Scientist: The target is gamma-butyrobetaine hydroxylase-like N-terminal domain-containing protein, from bacteria: MIAPKEIRKQGGKSLKITWSDNHPSEYTFRLLRQNCQCAMCVDERSGAQILKKEEVPVALDGLQVNIVGNYALGITFGDGHSTGIFVYKHLRKICPCEQCKAESKPAEAKIYLDKEDLKTRVD

The starting nanobody, numbered sequentially, is: EVQLVESGGGLVQPGGSLRLSCAASGRITSSYNIGWFRQAPGKGRELVASIAWSGDLKYYPDSVEGRFTISRDNAKRMVYLQMNSLRAEDTAVYYCAAVRGYYGFDEAAYWGQGTQVTVSS

This is the structural model for those sequences.
């Protein structure tokens, strides 16, 4: 299973993770804050987003990063939010690099261009 | 009972290197990280690197700008801090500590006595 082997805080602006497969990920603290899953950010009952993502400061600092067990990071943000637990599986899933974004998209380019297929397929 | 003993401190010129060692004895469970902390005069203690006691996960905060490397030798029960490109602002007492981390690092359960590092021309 994918796990981090090295984590570096890059100033107050970003967090770099080198994963066990040597994949490099870099997250701004704004991105991490926007993806926080704690009870203050996501309603426990409905699953609805409490945090208004567009209101997260563009220049949000990460103040402290802590290792939580063998499965997650705790992050204290410059806006005072400190209840965020970021499990490694979640962090890997939200990697913003172009490779990871491309791998999460449907395979749109595999449309067979047959006249009958075009009538019955979305793409 | 866990005991931690630091060694390897000393006087070094700017740009120099130094390797600190932390000898760990006693029972340390997998819930602990071993951290190197430093305390400059008039400042609080700050983490400079940590490594999980089990597994290989290393964490580096930003204060040392990639100049320090933590490593572990399990057979010898040693944790090392390699410090390169040393600067005057790295002058501090360096402590090895065993900490349990969730929602930030809790206060360390066990601290060493500290080793002085002085960077001066």
């Amino acid at each position: 299973m994918i796990a981090p082997k090295e984590i570096r805080k890059q100033g107050g602006k970003s967090l770099k993770i080198t994963w066990s497969d040597n994949h490099p990920s870099e997250y701004t603290f704004r991105l991490l804050r926007q993806n926080c899953q704690c009870a203050m950010c996501v309603d426990e009952r409905s699953g609805a987003q409490i945090l208004k993502k567009e209101e997260v400061p563009v220049a949000l600092d990460g103040l402290q990063v802590n290792i939580v067990g063998n499965y997650a990071l705790g992050i204290t943000f410059g806006d005072g939010h400190s209840t965020g637990i970021f499990v490694y599986k979640h962090l890997r899933k939200i990697c913003p690099c172009e490779q990871c974004k491309a791998e999460s998209k449907p395979a749109e380019a595999k449309i067979y261009l047959d006249k009958e297929d075009l009538k019955t397929r979305v793409d | 009972e866990v005991q931690l003993v630091e060694s390897g401190g000393g006087l070094v010129q700017p740009g120099g290197s130094l390797r600190l060692s932390c000898a760990a004895s006693g029972r340390i469970t997998s819930s602990y990280n071993i951290g190197w902390f430093r305390q400059a005069p008039g400042k609080g203690r700050e983490l400079v690197a940590s490594i999980a006691w089990s597994g290989d996960l290393k964490y580096y905060p930003d204060s040392v700008e990639g100049r320090f490397t933590i490593s572990r030798d399990n057979a010898k029960r040693m944790v090392y801090l390699q410090m390169n490109s040393l600067r005057a602002e790295d002058t501090a007492v360096y402590y090895c500590a065993a900490v349990r981390g969730y929602y930030g690092f809790d206060e360390a359960a066990y601290w060493g006595q500290g080793t002085q590092v002085t960077v001066s021309s």

Colleague: All structures and binding effects here are model predictions, so experiments might show something different.

Scientist: The first trial changes the binder's tyrosine 59 to leucine and glycine 104 to aspartate. What do the original residues touch?

Colleague: Tyr59, in CDR2, packs against target Ile7, Val65 and Ile67, while Gly104, in CDR3, grazes target Asn66. The pair is expected to hurt badly. No reliable pose emerges, and either substitution could be responsible.

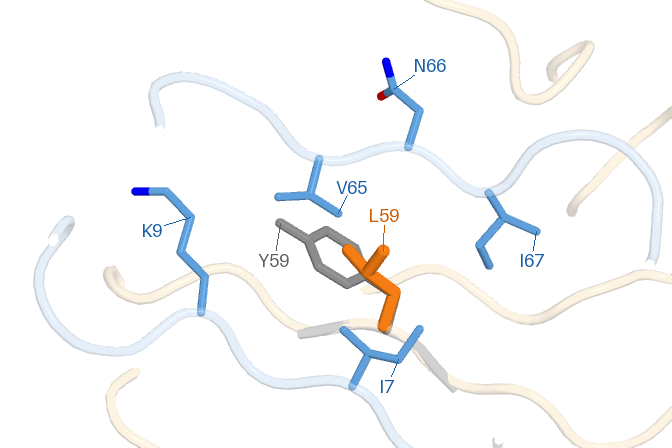
Tyrosine 59 to leucine near target Ile7, Val65 and Ile67, with old side chains gray, new ones orange and target residues blue. Throughout, dashed lines are the polar contacts of just the one model drawn; only those that persist from model to model count as bonds in the text.

Scientist: What about aspartate 56 to tryptophan with glycine 101 to methionine?

Colleague: Asp56 brushes target Lys5, and Gly101 brushes target Ile67 and Val68. This too is expected to hurt greatly. The binder has no convincing placement, perhaps because of the added bulk.

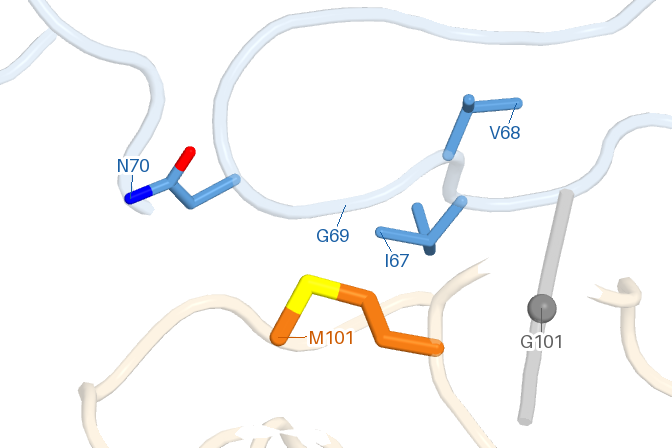
Glycine 101 to methionine, overlaid on the earlier pose near target Ile67 and Val68.

Scientist: And tyrosine 102 to methionine with tyrosine 103 to histidine?

Colleague: These CDR3 rings rest on target Val68 and Ile85, respectively. Replacing them this way is expected to hurt. Neither newcomer keeps a steady contact, suggesting that hydrophobic packing is lost without compensation.

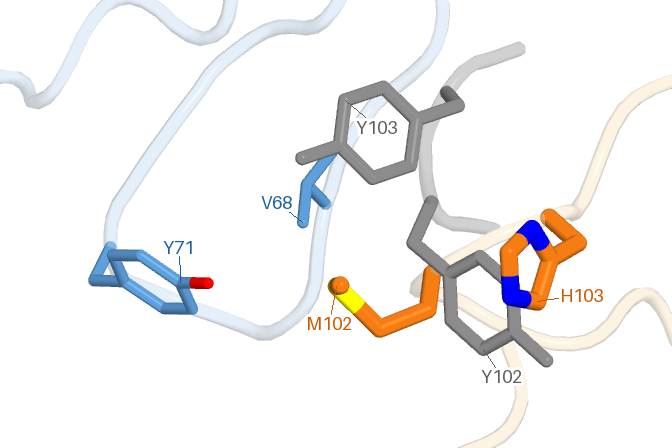
Tyrosine 102 to methionine and tyrosine 103 to histidine near target Val68 and Tyr71, with the old binder overlaid on the new pose.

Scientist: Suppose we change tyrosine 59 to isoleucine and tyrosine 102 to valine.

Colleague: Tyr59 covers target Ile7, Val65 and Ile67, and Tyr102 covers target Val68. The combination is expected to hurt severely, leaving no dependable pose. Shorter, branched side chains may not reach those surfaces.

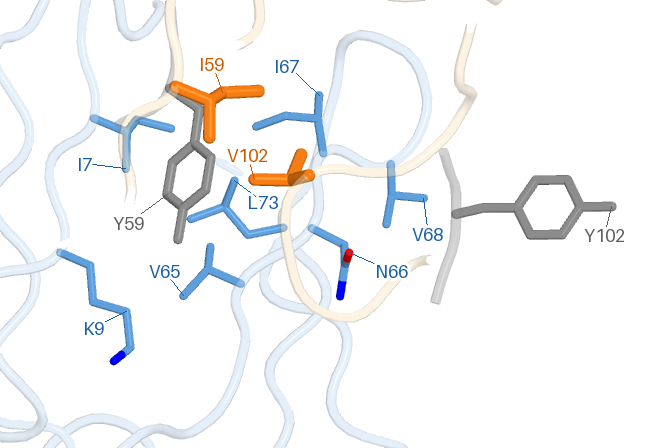
Tyrosine 59 to isoleucine and tyrosine 102 to valine, overlaid on the earlier pose near target Ile7, Val65 and Val68.

Scientist: How about leucine 57 to isoleucine with tyrosine 59 to asparagine?

Colleague: Leu57 nestles against target Pro4, Lys5, Glu6, Ile7 and Ile67, sharing both isoleucines with Tyr59. This trial is expected to hurt a great deal. The pose becomes uncertain, possibly because one hydrophobic patch meets both altered branching and a polar amide.

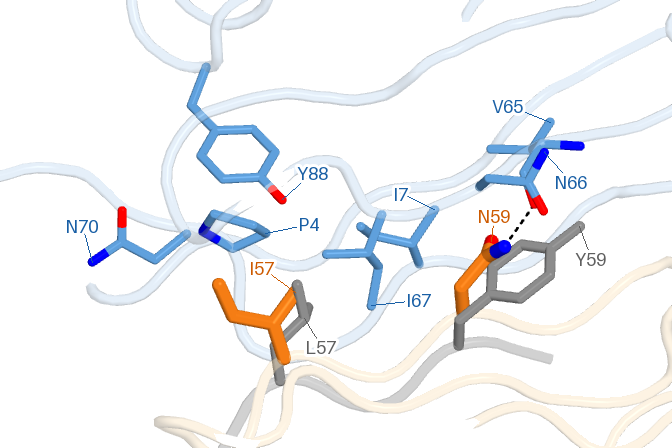
Leucine 57 to isoleucine and tyrosine 59 to asparagine near target Pro4, Ile7 and Ile67.

Scientist: Then aspartate 56 to methionine with tyrosine 59 to phenylalanine?

Colleague: Asp56 skims target Lys5, and Tyr59 lies on target Ile7, Val65 and Ile67. Together they are expected to hurt sharply, with no trustworthy pose. A charge and a hydroxyl disappear at once, so I cannot separate their effects.

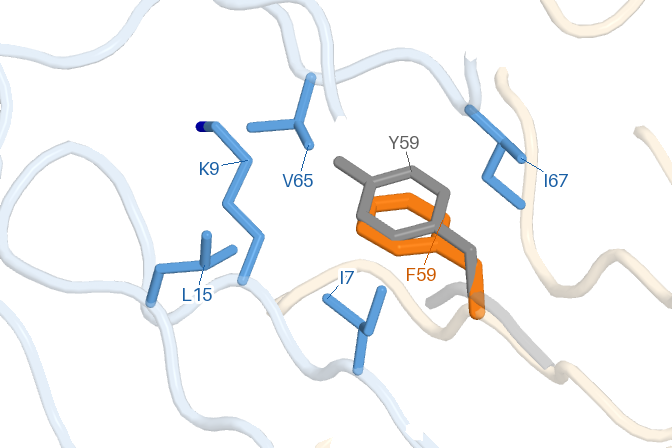
Tyrosine 59 to phenylalanine near target Ile7, Val65 and Ile67.

Scientist: What happens with leucine 57 to aspartate and tyrosine 59 to valine?

Colleague: Both originals press on target Ile7 and Ile67. The substitutions are expected to hurt heavily, and the binder finds no clear position. Burying a carboxylate against nonpolar residues is probably costly, and valine covers less than tyrosine.

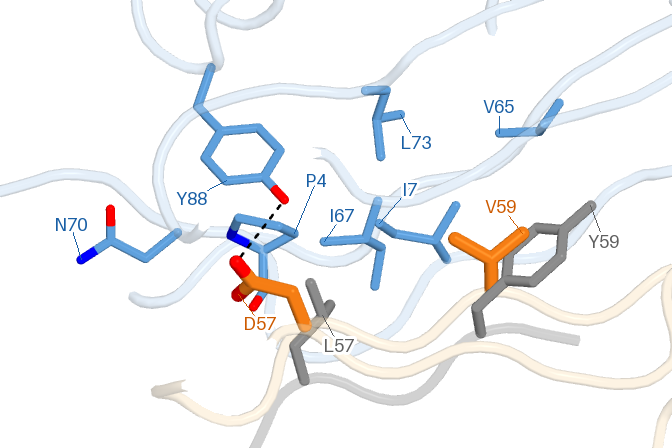
Leucine 57 to aspartate and tyrosine 59 to valine near target Ile7, Val65 and Ile67.

Scientist: And leucine 57 to tyrosine alone?

Colleague: Leu57 sits between the target's Pro4–Ile7 stretch and Ile67. Tyrosine is expected to hurt badly, leaving no reliable pose. This isolates position 57, where the space plausibly suits leucine's shape better than a rigid ring.

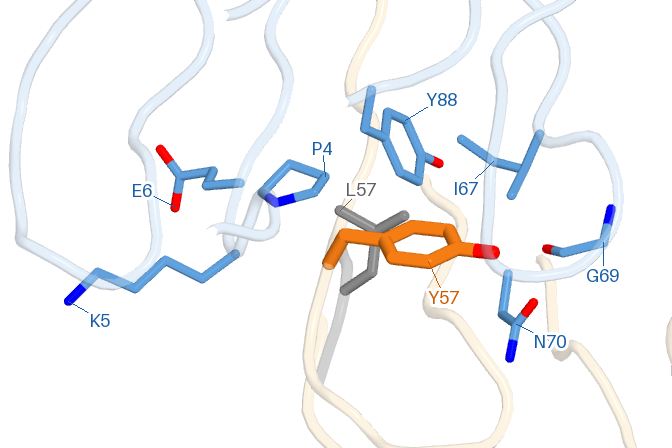
Leucine 57 to tyrosine, overlaid on the earlier pose near target Pro4, Lys5 and Ile67.

Scientist: What about glycine 101 to asparagine with tyrosine 103 to methionine?

Colleague: Gly101 grazes target Ile67 and Val68, while Tyr103 leans on target Ile85. The pair is expected to help, and both enter the working design. Asn101 packs against target Gly69 and makes a backbone hydrogen bond with it. That may outweigh Met103 having no steady partner and binder Tyr59 leaving target Ile67, though neither substitution is isolated.

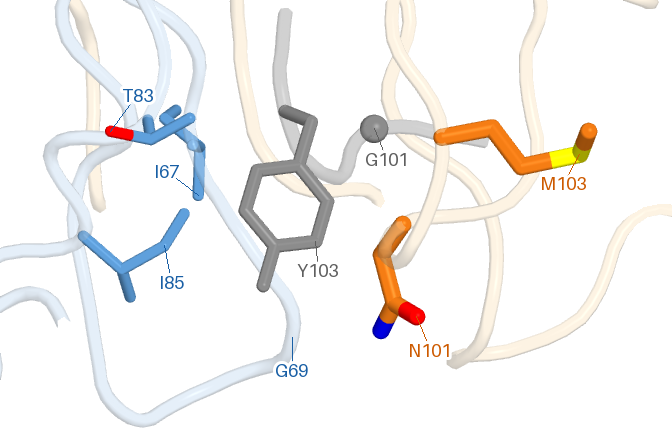
Glycine 101 to asparagine and tyrosine 103 to methionine near target Gly69 and Ile85.

Scientist: On that background, what does tyrosine 59 to phenylalanine do?

Colleague: Tyr59 now touches target Ile7, Lys9 and Val65. Removing its hydroxyl is expected to hurt greatly, so tyrosine stays. Phe59 keeps Ile7 and Lys9 but loses Val65, and binder Asp62 loses its salt bridge to target Lys9. The hydroxyl may support this particular arrangement.

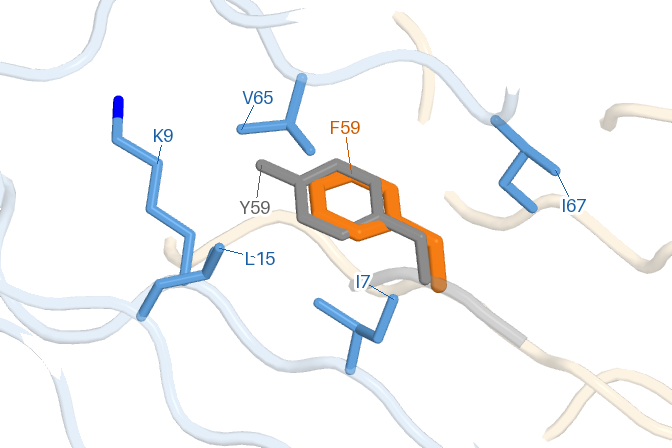
Tyrosine 59 to phenylalanine near target Ile7, Lys9 and Val65.

Scientist: And lysine 58 to arginine with tyrosine 102 to leucine?

Colleague: Lys58 forms backbone hydrogen bonds with target Lys5 and Ile7, while Tyr102 only brushes target Gly69. This trial is expected to help, and both substitutions are carried forward. Arg58 keeps those bonds, but the pose shifts. Leu102 packs on target Val65 and bonds to its backbone, binder Asn101 reaches target Gln64, and binder Met103 meets target Leu63 and Gln64.

CDR3's new hold on this strand probably compensates for binder Tyr59 leaving target Val65, and for binder Asp62 losing target Gln10 and the Lys9 salt bridge. Neither substitution can take sole credit.

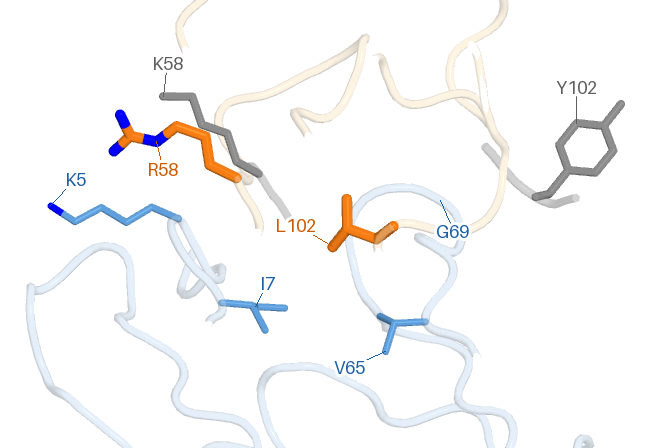
Lysine 58 to arginine and tyrosine 102 to leucine near target Lys5, Ile7 and Val65.

Scientist: Now leucine 57 to tyrosine with arginine 58 to glutamine?

Colleague: Leu57 still contacts the target's Pro4–Ile7 stretch and Ile67, and Arg58 pairs with the backbone of target Lys5 and Ile7. The change is expected to hurt severely. No credible pose remains, consistent with tyrosine fitting poorly at 57, though glutamine may contribute.

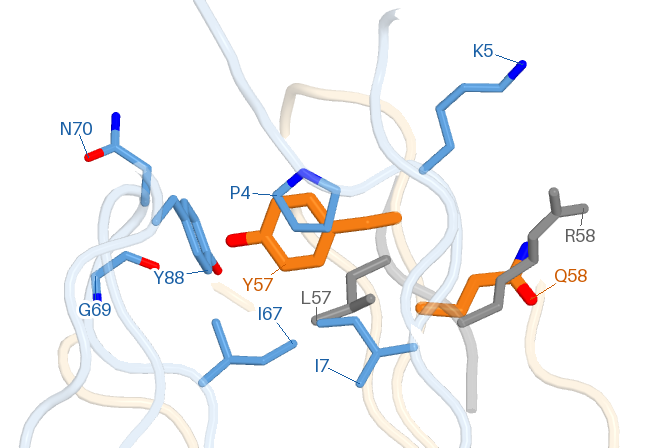
Leucine 57 to tyrosine and arginine 58 to glutamine near target Pro4, Lys5 and Ile7.

Scientist: How about arginine 58 to lysine with tyrosine 59 to leucine?

Colleague: Arg58 bonds to target Lys5 and Ile7, and Tyr59 rests on target Ile7 and Lys9. This is expected to make little difference, so the working design stands. Lys58 preserves the backbone bonds, and Leu59 trades target Lys9 for Val65. Binder Asp62, Leu102 and Met103 gain target Gln10, Ile67 and Lys9, respectively, while binder Asn101 loses target Gln64. These exchanges may balance out.

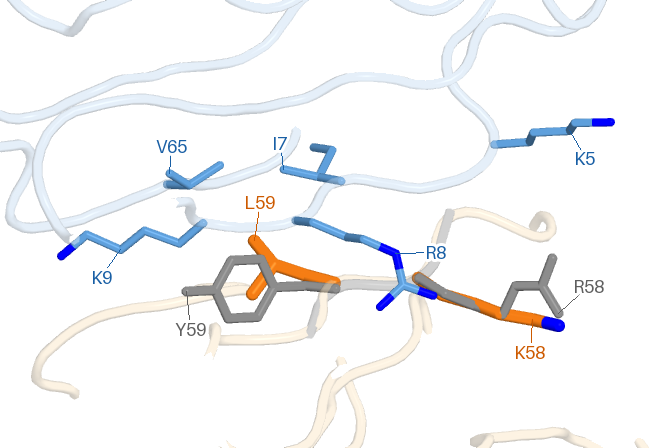
Arginine 58 to lysine and tyrosine 59 to leucine near target Lys5, Ile7 and Val65.

Scientist: What does tyrosine 59 to phenylalanine do in the shifted pose?

Colleague: Tyr59 contacts target Ile7 and Lys9. Here the substitution is expected to help, and it joins the working design. Phe59 has the same partners, so contacts don't explain the gain. Perhaps the hydroxyl is dispensable now that the Val65 contact and the salt bridge are already gone.

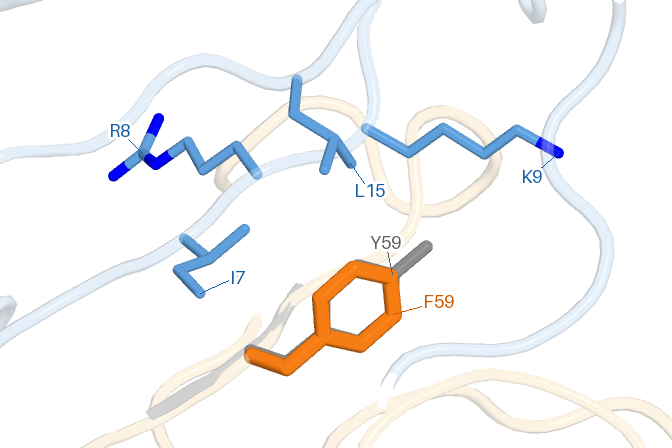
Tyrosine 59 to phenylalanine near target Ile7 and Lys9.

Scientist: And arginine 58 to isoleucine with arginine 100 to asparagine?

Colleague: Arg58 pairs with target Lys5 and Ile7, while Arg100, in CDR3, skims target Asn66. These substitutions are expected to hurt greatly. Ile58 retains the backbone bonds and Asn100 grazes target Val65 and Asn66, but binder Asp62 loses its backbone bond to target Lys9. That loss, or removing two positive charges, might be responsible.

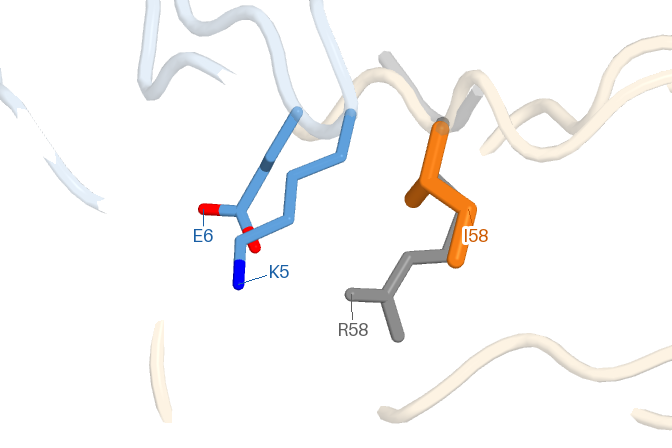
Arginine 58 to isoleucine near target Lys5 and Glu6.

Scientist: What about leucine 102 to valine?

Colleague: Leu102 makes a backbone hydrogen bond with target Val65. Valine is expected to hurt. It keeps the bond and packs on target Val65, Asn66 and Ile67, but binder Asn101 loses target Gln64 and binder Met103 loses target Gly62. The shorter side chain may draw the loop closer locally at its neighbors' expense.

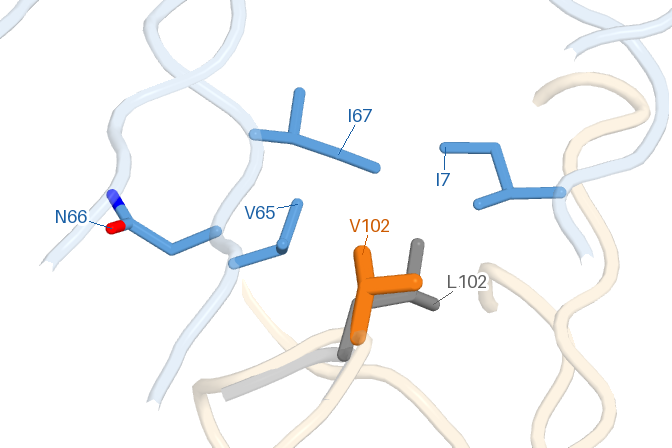
Leucine 102 to valine near target Val65, Asn66 and Ile67.

Scientist: And aspartate 56 to glutamate together with leucine 102 to valine?

Colleague: Asp56 brushes target Lys5, and Leu102 bonds to target Val65. This pair is also expected to hurt. Glu56 still only grazes Lys5, while Val102 keeps the bond and packs on Val65 and target Ile67. Binder Asp106 gains a hydrogen bond to target Gln64, but binder Asn101 again loses that residue, which points to valine as the likely cause.

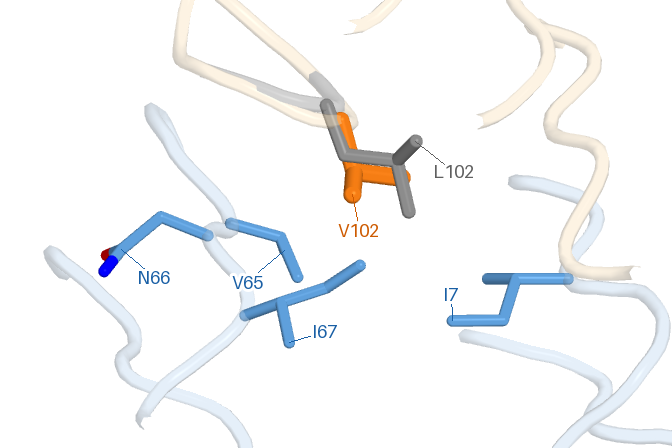
Leucine 102 to valine near target Ile7, Val65 and Ile67.

Scientist: Which design comes out best overall?

Colleague: The one carrying Arg58, Phe59, Asn101, Leu102 and Met103. It has a confidently modelled interface and is predicted to bind far better than the start: EVQLVESGGGLVQPGGSLRLSCAASGRITSSYNIGWFRQAPGKGRELVASIAWSGDLRFYPDSVEGRFTISRDNAKRMVYLQMNSLRAEDTAVYYCAAVRNLMGFDEAAYWGQGTQVTVSS

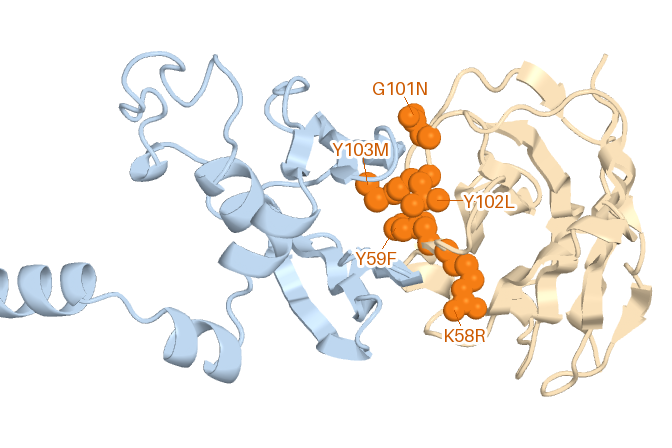
The final complex, with the target pale blue, the binder pale orange and side chains differing from the start as orange spheres.

Scientist: So what does this target want from a binder?

Colleague: The predictions favor backbone pairing along two target strands. On the first, binder Arg58 bonds to target Lys5 and Ile7, Tyr60 to target Ile7 and Lys9, and Asp62 to target Lys9 and the Gly11–Gly12 loop. Binder Tyr60 also packs on target Glu6 and Arg8. The favored side chains are leucine at 57, a long basic one at 58 and a hydrophobic one at 59, where phenylalanine wins only after CDR3 shifts.

On the second strand, binder Leu102 and Met103 pair with target Val65, with the flexible methionine lying along target Gly62 to Val65. Binder Asn101, small and polar, packs on target Gln64, and binder Phe105 bonds to that residue through its backbone.

The predictions argue against tyrosine at 57, valine at 102 and replacing both arginines at 58 and 100. Less certainly, since these only appear in pairs, they disfavor polar replacements at 57 or 59 and bulky hydrophobic ones at 56.